# Side-chain swaps in a minibinder against a HigA family antidote protein

An arginine, set among phenylalanines in a helical stretch, was the most distinctive residue of the site. The target was a HigA family addiction module antidote protein from Betaproteobacteria, possibly a single domain of it, and the binder was an 82-residue miniprotein.

Target sequence: MMTIVRAGFGPRIFLPVVRGPARAPRHPGRFLETRFMRPAGISQDALARALGVSRRRVNELTRGRRAFTPDTAVRLGIFFGTDPLLWMHLQAAWDTHIAWRSLCGTADG

Starting binder sequence: DLLEELERVFDKLLELFSDAGEEFRRRWRRIAKNLSDADIKIAINVLEFFLKQFQQRALKDNSPPSPERFLDPFEELMEDFE

Folding the sequences together gives this model.
Amino acid sequence: MMTIVRAGFGPRIFLPVVRGPARAPRHPGRFLETRFMRPAGISQDALARALGVSRRRVNELTRGRRAFTPDTAVRLGIFFGTDPLLWMHLQAAWDTHIAWRSLCGTADG
Amino acid sequence: DLLEELERVFDKLLELFSDAGEEFRRRWRRIAKNLSDADIKIAINVLEFFLKQFQQRALKDNSPPSPERFLDPFEELMEDFE
Repeated sequence: MMTIVRAGFGPRIFLPVVRGPARAPRHPGRFLETRFMRPAGISQDALARALGVSRRRVNELTRGRRAFTPDTAVRLGIFFGTDPLLWMHLQAAWDTHIAWRSLCGTADG
Repeated sequence: DLLEELERVFDKLLELFSDAGEEFRRRWRRIAKNLSDADIKIAINVLEFFLKQFQQRALKDNSPPSPERFLDPFEELMEDFE
């Protein structure tokens, strides 16, 4: 016996937020570059040395081609003197935004 | 409370920037009414980082740096939350 799944539960998962995001989510790599590196005058190469990672890894983080991991978040928190969870929050909010756009779609541009 | 912590950060800002800091405080109060606790924590972290950079430059240069050079990042930060 097949049970018909009612739309009332399923469609709510895919409905866009009624009012939408109040503002665009912050890209974590752009946030790192514009709010921390630029004001402190820190190049990608200098940051990579300070964190003990490759310059390529820093470049990929700032360009959004690499996700911030807990390891990266802790290294950044130690270097900049910030709460490491800040970076994980930014990444999670960004990932959720991307998933929302993929599942709910946007108008063709 | 996180709003009180944010106000303490702005008290430090006012010590450095006088009337410009008061204008930023007014704008932040308006923005903060619509922010989650997570967003307030992010704002506090960035603002405290900016203040550290300002203080380090003031010590290095034997004078406080120009407030205008620090106000652009604060303006951009507010736009992130507006």

The arginine, Arg35, lay near Phe31, Phe36, Leu86 and His89 of the target, while loops supplied Arg23, Arg26 and Asp83. The binder faced this surface with its third and fourth helices. Every statement about binding came from a prediction, and the structures too were computed rather than measured. Each mutant was made from, and compared with, the best design at that point, called the template.

## 1. E76T

E76T was predicted to destabilize the complex severely. In the template, Glu76 on the binder's fourth helix formed a salt bridge and a backbone hydrogen bond with target Arg35. The mutant could not be placed reliably, so its contacts were unknown. Threonine is short, uncharged and a poorer helix former, and loss of the charge pair was a plausible cause. The swap was dropped.

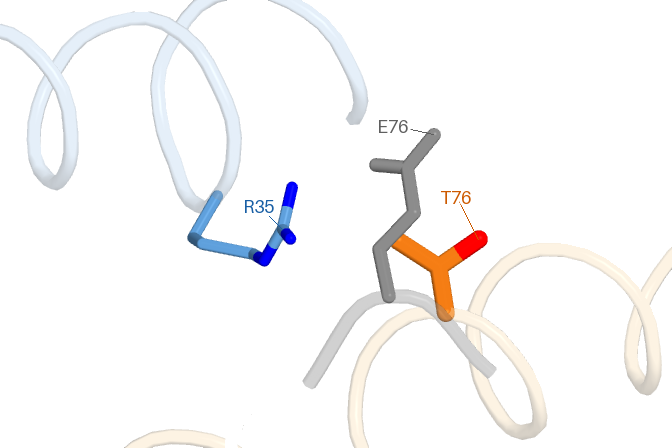
The E76T swap beside target Arg35, with the old side chain in gray, the new one in orange and target residues in blue, as in all close-ups. Here and below, any dashes link polar atoms that lie close in one sampled model; the text follows the consensus of the predictions, so the two can differ.

## 2. N45E

With N45E, predicted affinity was essentially unchanged. Asn45, on the binder's third helix, had touched target Thr82 and Leu86 and hydrogen-bonded to the backbone of Asp83. Glutamate kept only the Leu86 contact and brought a negative charge close to Asp83. Elsewhere, target Arg23 lost its salt bridge with binder Asp39 but gained a hydrogen bond from the backbone of binder Glu82. The position appeared tolerant, and the template was retained.

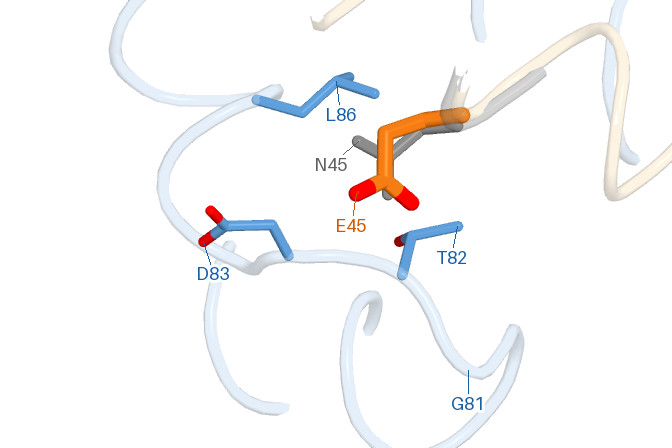
The N45E swap with target Gly81, Thr82, Asp83 and Leu86.

## 3. K41F

The K41F mutant was expected to be a stronger binder. Lys41, on the binder's third helix, had made no lasting contact, whereas phenylalanine lay against target Asp83, Leu85, Leu86 and His89. The ring probably helped by covering nonpolar surface that the flexible, charged lysine had left unused. The salt bridge between binder Asp39 and target Arg23 was lost, but the mutant still became the template.

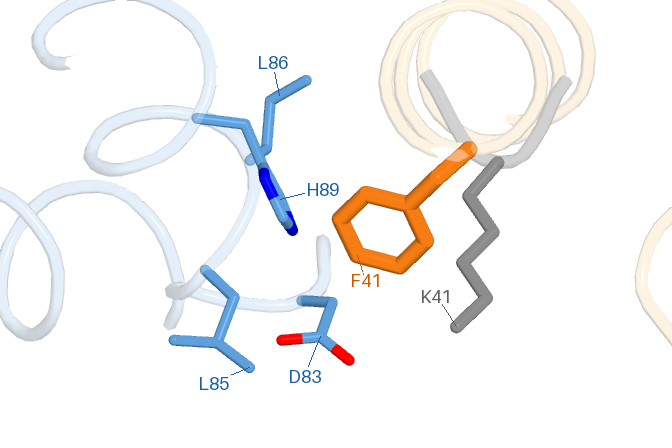
The K41F swap with target Asp83, Leu85, Leu86 and His89.

## 4. D80N

D80N was computed to be unfavorable. Asp80, on the binder's fourth helix, had formed a salt bridge with target Arg35 while resting against Arg26 and hydrogen-bonding to it through the backbone. Asparagine stayed against Arg26 but lost both polar interactions. Because the two side chains are nearly the same size, the result suggested that negative charge mattered between these arginines. Asp80 was kept.

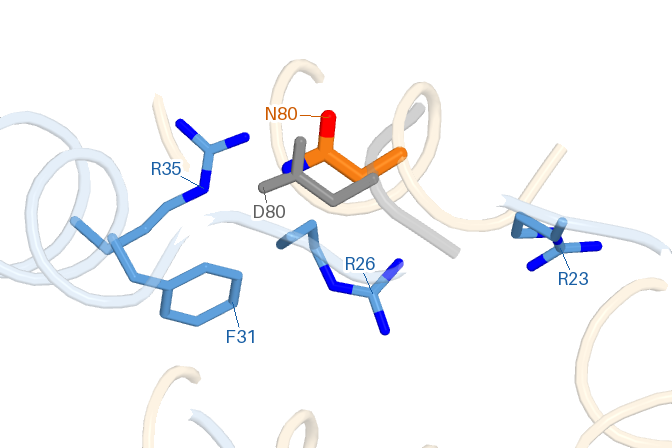
The D80N swap with target Arg23, Arg26, Phe31 and Arg35.

## 5. F81V

Predicted affinity decreased with F81V. Near the end of the binder's fourth helix, Phe81 had rested against target Arg26. Valine made no persistent contact, and the neighboring binder residue Asp80 also stopped packing against that arginine. An aromatic ring offers arginine a broad surface, which the small, branched valine presumably could not replace. The template stayed as it was.

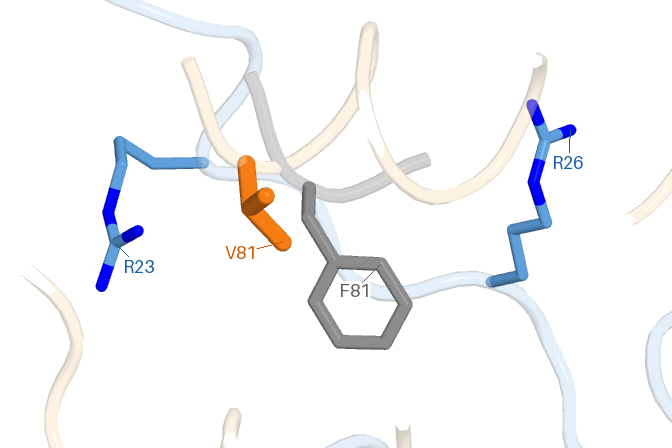
The F81V swap with target Arg23 and Arg26.

## 6. A20E and K52R

Together, A20E and K52R were predicted to strengthen binding. Position 20, on the binder's second helix, stayed clear of the target with either residue. On the third helix, Lys52 had only grazed target Gly81, but arginine settled against it and hydrogen-bonded to the backbones of Phe80 and Gly81. Binder Ile42 meanwhile lost contact with target Leu90. Arginine's guanidinium group suits exposed backbone carbonyls, making it the likelier contributor, although neither swap was tested alone. Both were carried forward.

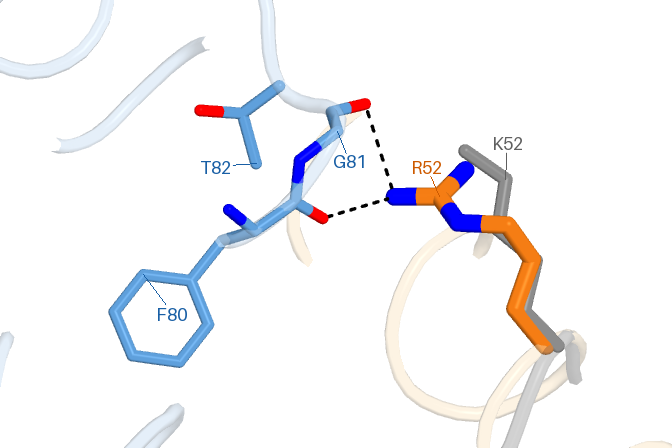
The K52R swap with target Phe80, Gly81 and Thr82.

## 7. P73N

P73N was predicted to stabilize the complex. Proline and asparagine at this position in the binder's fourth helix both touched target Pro39, so the local contact did not explain the gain. Elsewhere, binder Ala38, Ile42 and Phe50 gained contacts with target His89, Leu90 and Arg35, respectively. Binder Arg52 stopped packing against target Gly81, and binder Phe70 left target Pro39. Removing a proline may have let the helix relax and the interface reseat. This mutant became the template.

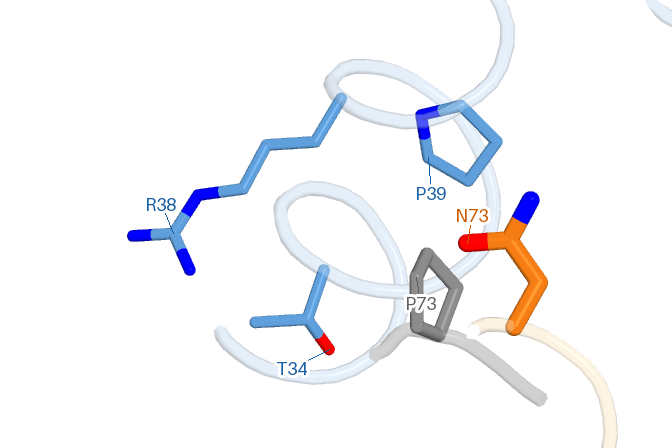
The P73N swap with target Thr34, Arg38 and Pro39.

## 8. D39E and N45Q

The combination of D39E and N45Q was computed to be about neutral. Each swap lengthened a side chain on the binder's third helix. Glu39 formed a salt bridge with target Arg23 in place of Arg26. Gln45 preserved the hydrogen bond to the target's Asp83 backbone and the Leu86 contact, trading a touch on Thr82 for one on Asp83. Binder Asp80 lost its backbone hydrogen bond to Arg26. Similar interactions had largely replaced one another, and neither swap was adopted.

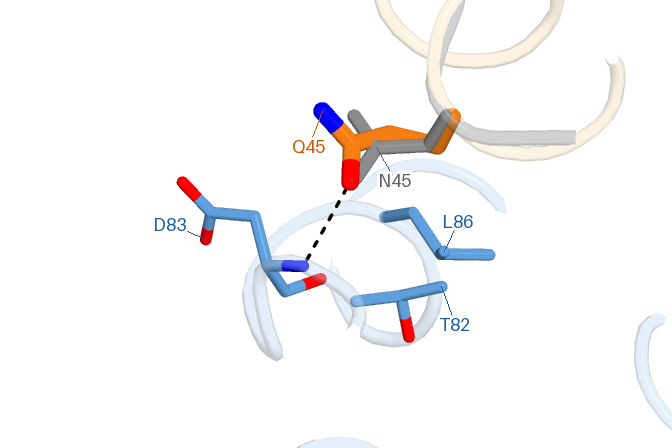
The N45Q swap with target Thr82, Asp83 and Leu86.

## 9. V46T, P65A and R69A

For the mutant carrying V46T, P65A and R69A, predicted affinity increased. Threonine, close to valine in shape, held the same place on the binder's third helix against target Phe31 and Phe36. Positions 65, in a binder loop, and 69, in the fourth helix, had no sustained target contact before or after. Binder Asn45 lost its contact with target Thr82, and binder Glu76 its backbone hydrogen bond to Arg35. The contacts did not account for the improvement, and no single swap could be credited. All three entered the template.

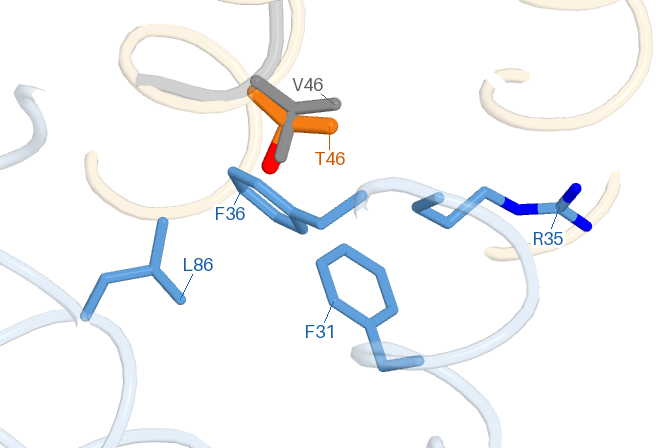
The V46T swap with target Phe31, Arg35, Phe36 and Leu86.

## 10. D39E and F50L

D39E paired with F50L was expected to bind about as well as the template. This time binder Glu39 kept the salt bridge with target Arg26 and also lay against it. Leu50, on the binder's third helix, retained the phenylalanine's contact with target Pro39 but no longer reached Arg35. A smaller hydrophobic residue seemed acceptable there, unless the two swaps offset each other. Neither was kept.

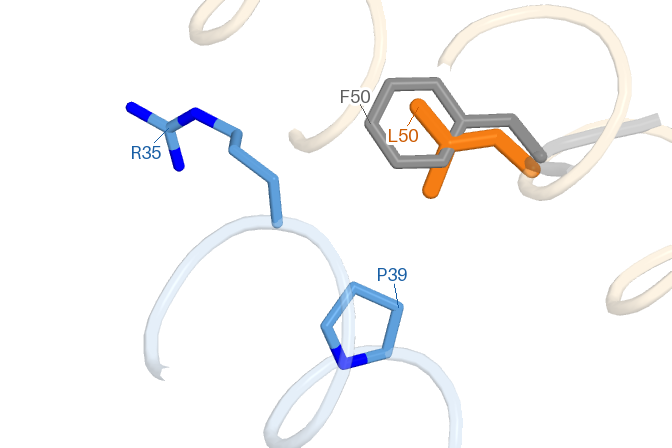
The F50L swap with target Arg35 and Pro39.

## 11. I42M and F49L

The mutant with I42M and F49L was expected to be a much weaker binder. In the template's third helix, Ile42 sat among target Phe31, Leu86, His89 and Leu90, and Phe49 met target Phe36 and Phe80. No dependable binding arrangement emerged for the mutant. Both replacements were hydrophobic, which suggested that shape mattered too: methionine is unbranched and flexible, and leucine lacks a ring. Either could have been responsible, and both were discarded.

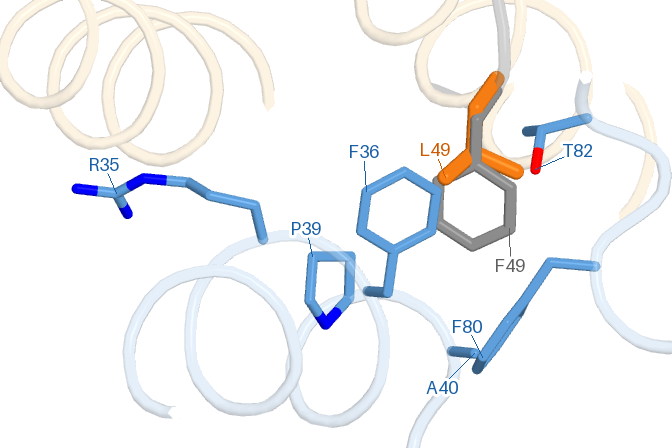
The F49L swap, laid onto the template's pose, with target Arg35, Phe36, Pro39, Ala40, Phe80 and Thr82.

## 12. N45Q, S63E and E82Q

N45Q, S63E and E82Q together left predicted affinity about where it was. Binder Gln45 again kept the hydrogen bond to the target's Asp83 backbone and the contact with Leu86, and also touched Asp83. Loop position 63 remained off the interface. At the binder's C-terminus, Gln82 made a backbone hydrogen bond to target Arg23, which Glu82 had only brushed. These small additions brought no evident benefit, and the template was unchanged.

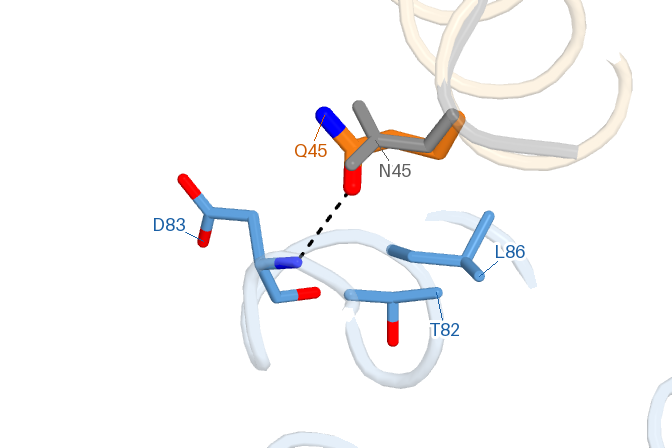
The N45Q swap with target Thr82, Asp83 and Leu86.

## 13. T46D, E76V and D80N

Combining T46D, E76V and D80N was computed to be strongly unfavorable. Binder Glu76 had formed salt bridges with target Arg35 and Arg38, whereas valine scarcely reached Arg35. Asn80 kept its interactions with target Arg26 but lost the bridge to Arg35. Asp46 made a new bridge to Arg35 and stayed against Phe31, but left Phe36. The binder shifted, its Phe50 losing target Arg35 and Pro39 and its Leu77 losing Phe31.

An acid placed beside aromatic rings apparently could not make up for those removed from the fourth helix. This agreed with the single swaps at positions 76 and 80, although the share due to T46D was unknown. The mutant was set aside.

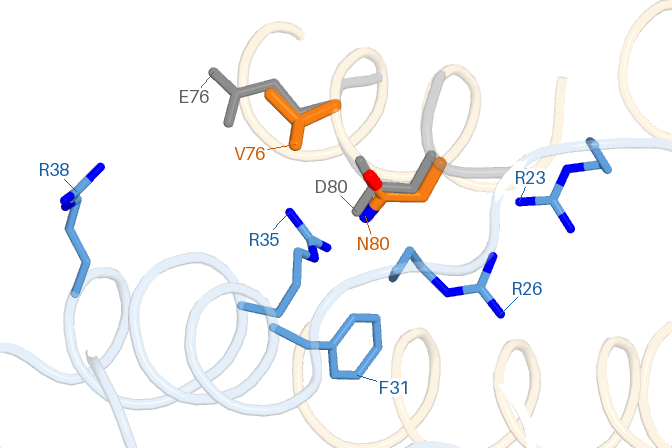
The D80N and E76V swaps with target Arg23, Arg26, Phe31, Arg35 and Arg38.

## 14. L13M, F17I and R30E

L13M, F17I and R30E were jointly predicted to have little effect on binding. They lay in the binder's first helix, the following loop and the second helix, and none engaged the target before or after. Binder Asn45 regained target Thr82, and binder Glu76 recovered its backbone hydrogen bond to Arg35, suggesting that these interactions counted for little. The swaps were not carried forward.

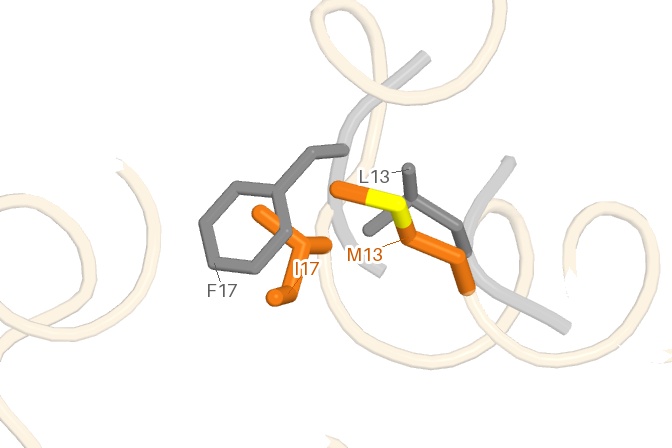
The L13M and F17I swaps, with no target residue near enough to be drawn.

## 15. L77E

L77E was predicted to weaken binding sharply. Leu77, on the binder's fourth helix, had nestled against target Phe31 and Arg35, and the mutant yielded no trustworthy model of the complex. Despite the nearby arginine, the position seemed to need a nonpolar side chain, probably because a carboxylate is costly to bury against a phenyl ring. Leucine was retained.

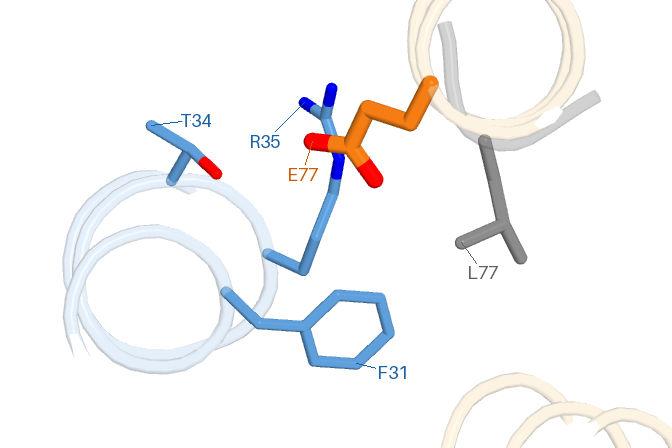
The L77E swap, laid onto the template's pose, with target Phe31, Thr34 and Arg35.

## 16. I42Q and R52Y

With I42Q and R52Y, predicted affinity decreased greatly. The mutant's placement on the target was too uncertain to assign contacts. Glutamine put a polar amide where binder Ile42 had met target Phe31, Leu86, His89 and Leu90. Tyrosine removed the guanidinium of binder Arg52, which had hydrogen-bonded to the target backbone at Phe80 and Gly81. Either change could have been damaging, and neither was adopted.

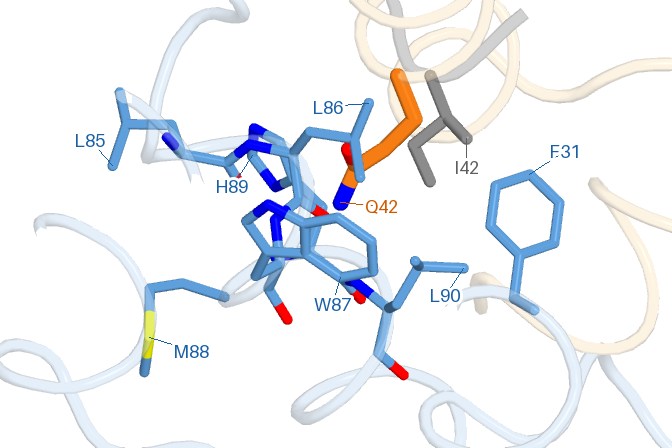
The I42Q swap, laid onto the template's pose, with target residues including Phe31, Leu86, His89 and Leu90.

## 17. D39G and E82I

D39G with E82I was predicted to destabilize the complex markedly. Gly39 lost the salt bridge to target Arg26, and Ile82 lost the glutamate's marginal contact with Arg23. Binder Thr46 moved from target Phe36 to Arg35, binder Phe70 also engaged Arg35, and binder Phe50 left Arg35 and Pro39. Removing acids near the arginine loop, or loosening the third helix with glycine, may have unsettled the interface, but the causes could not be separated. The template stood.

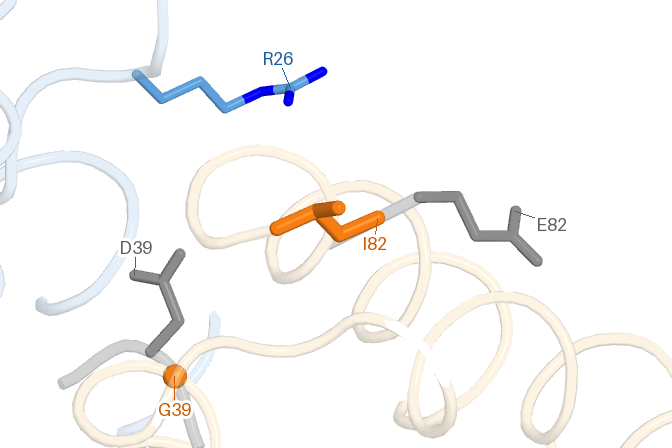
The D39G and E82I swaps with target Arg26.

## The final design and the target's preferences

The best design was the mutant from section 9, which carried A20E, K41F, V46T, K52R, P65A, R69A and P73N. It was expected to be a much stronger binder than the starting sequence, and its interface was modelled with confidence.

Final binder sequence: DLLEELERVFDKLLELFSDEGEEFRRRWRRIAKNLSDADIFIAINTLEFFLRQFQQRALKDNSPASPEAFLDNFEELMEDFE

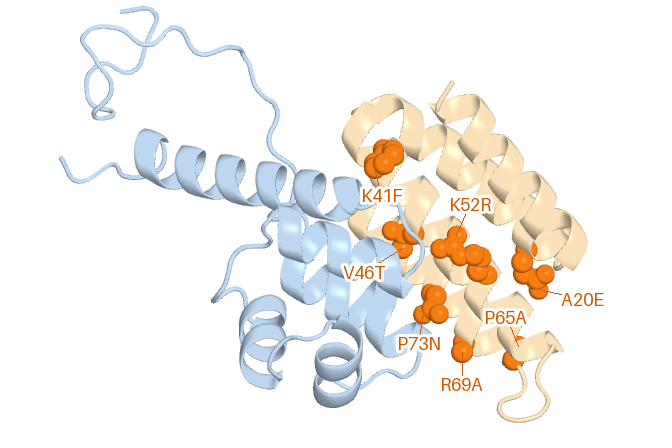
The whole final complex, with the target in pale blue, the binder in pale orange and the side chains that differ from the start as orange spheres.

The predictions favored a well-fitted nonpolar center. Binder Phe41 covered target Leu85, Leu86 and His89, and Leu77 met target Phe31. Binder Ile42 and Phe49 also appeared worth preserving, though they were changed only in pairs. Position 46 accommodated a small, branched, neutral residue beside target Phe31 and Phe36.

Around this center, the predictions favored acids at binder positions 76 and 80 for target Arg35, an aromatic ring at 81 for Arg26 and, less certainly, an acid at 39. Asparagine was preferred to proline at 73, and arginine at 52 plausibly suited the target backbone at Phe80 and Gly81. Binder position 45 tolerated several polar side chains. The changes to avoid, on these predictions, were removing the acids facing Arg35, shrinking the ring against Arg26, and placing charge against Phe31.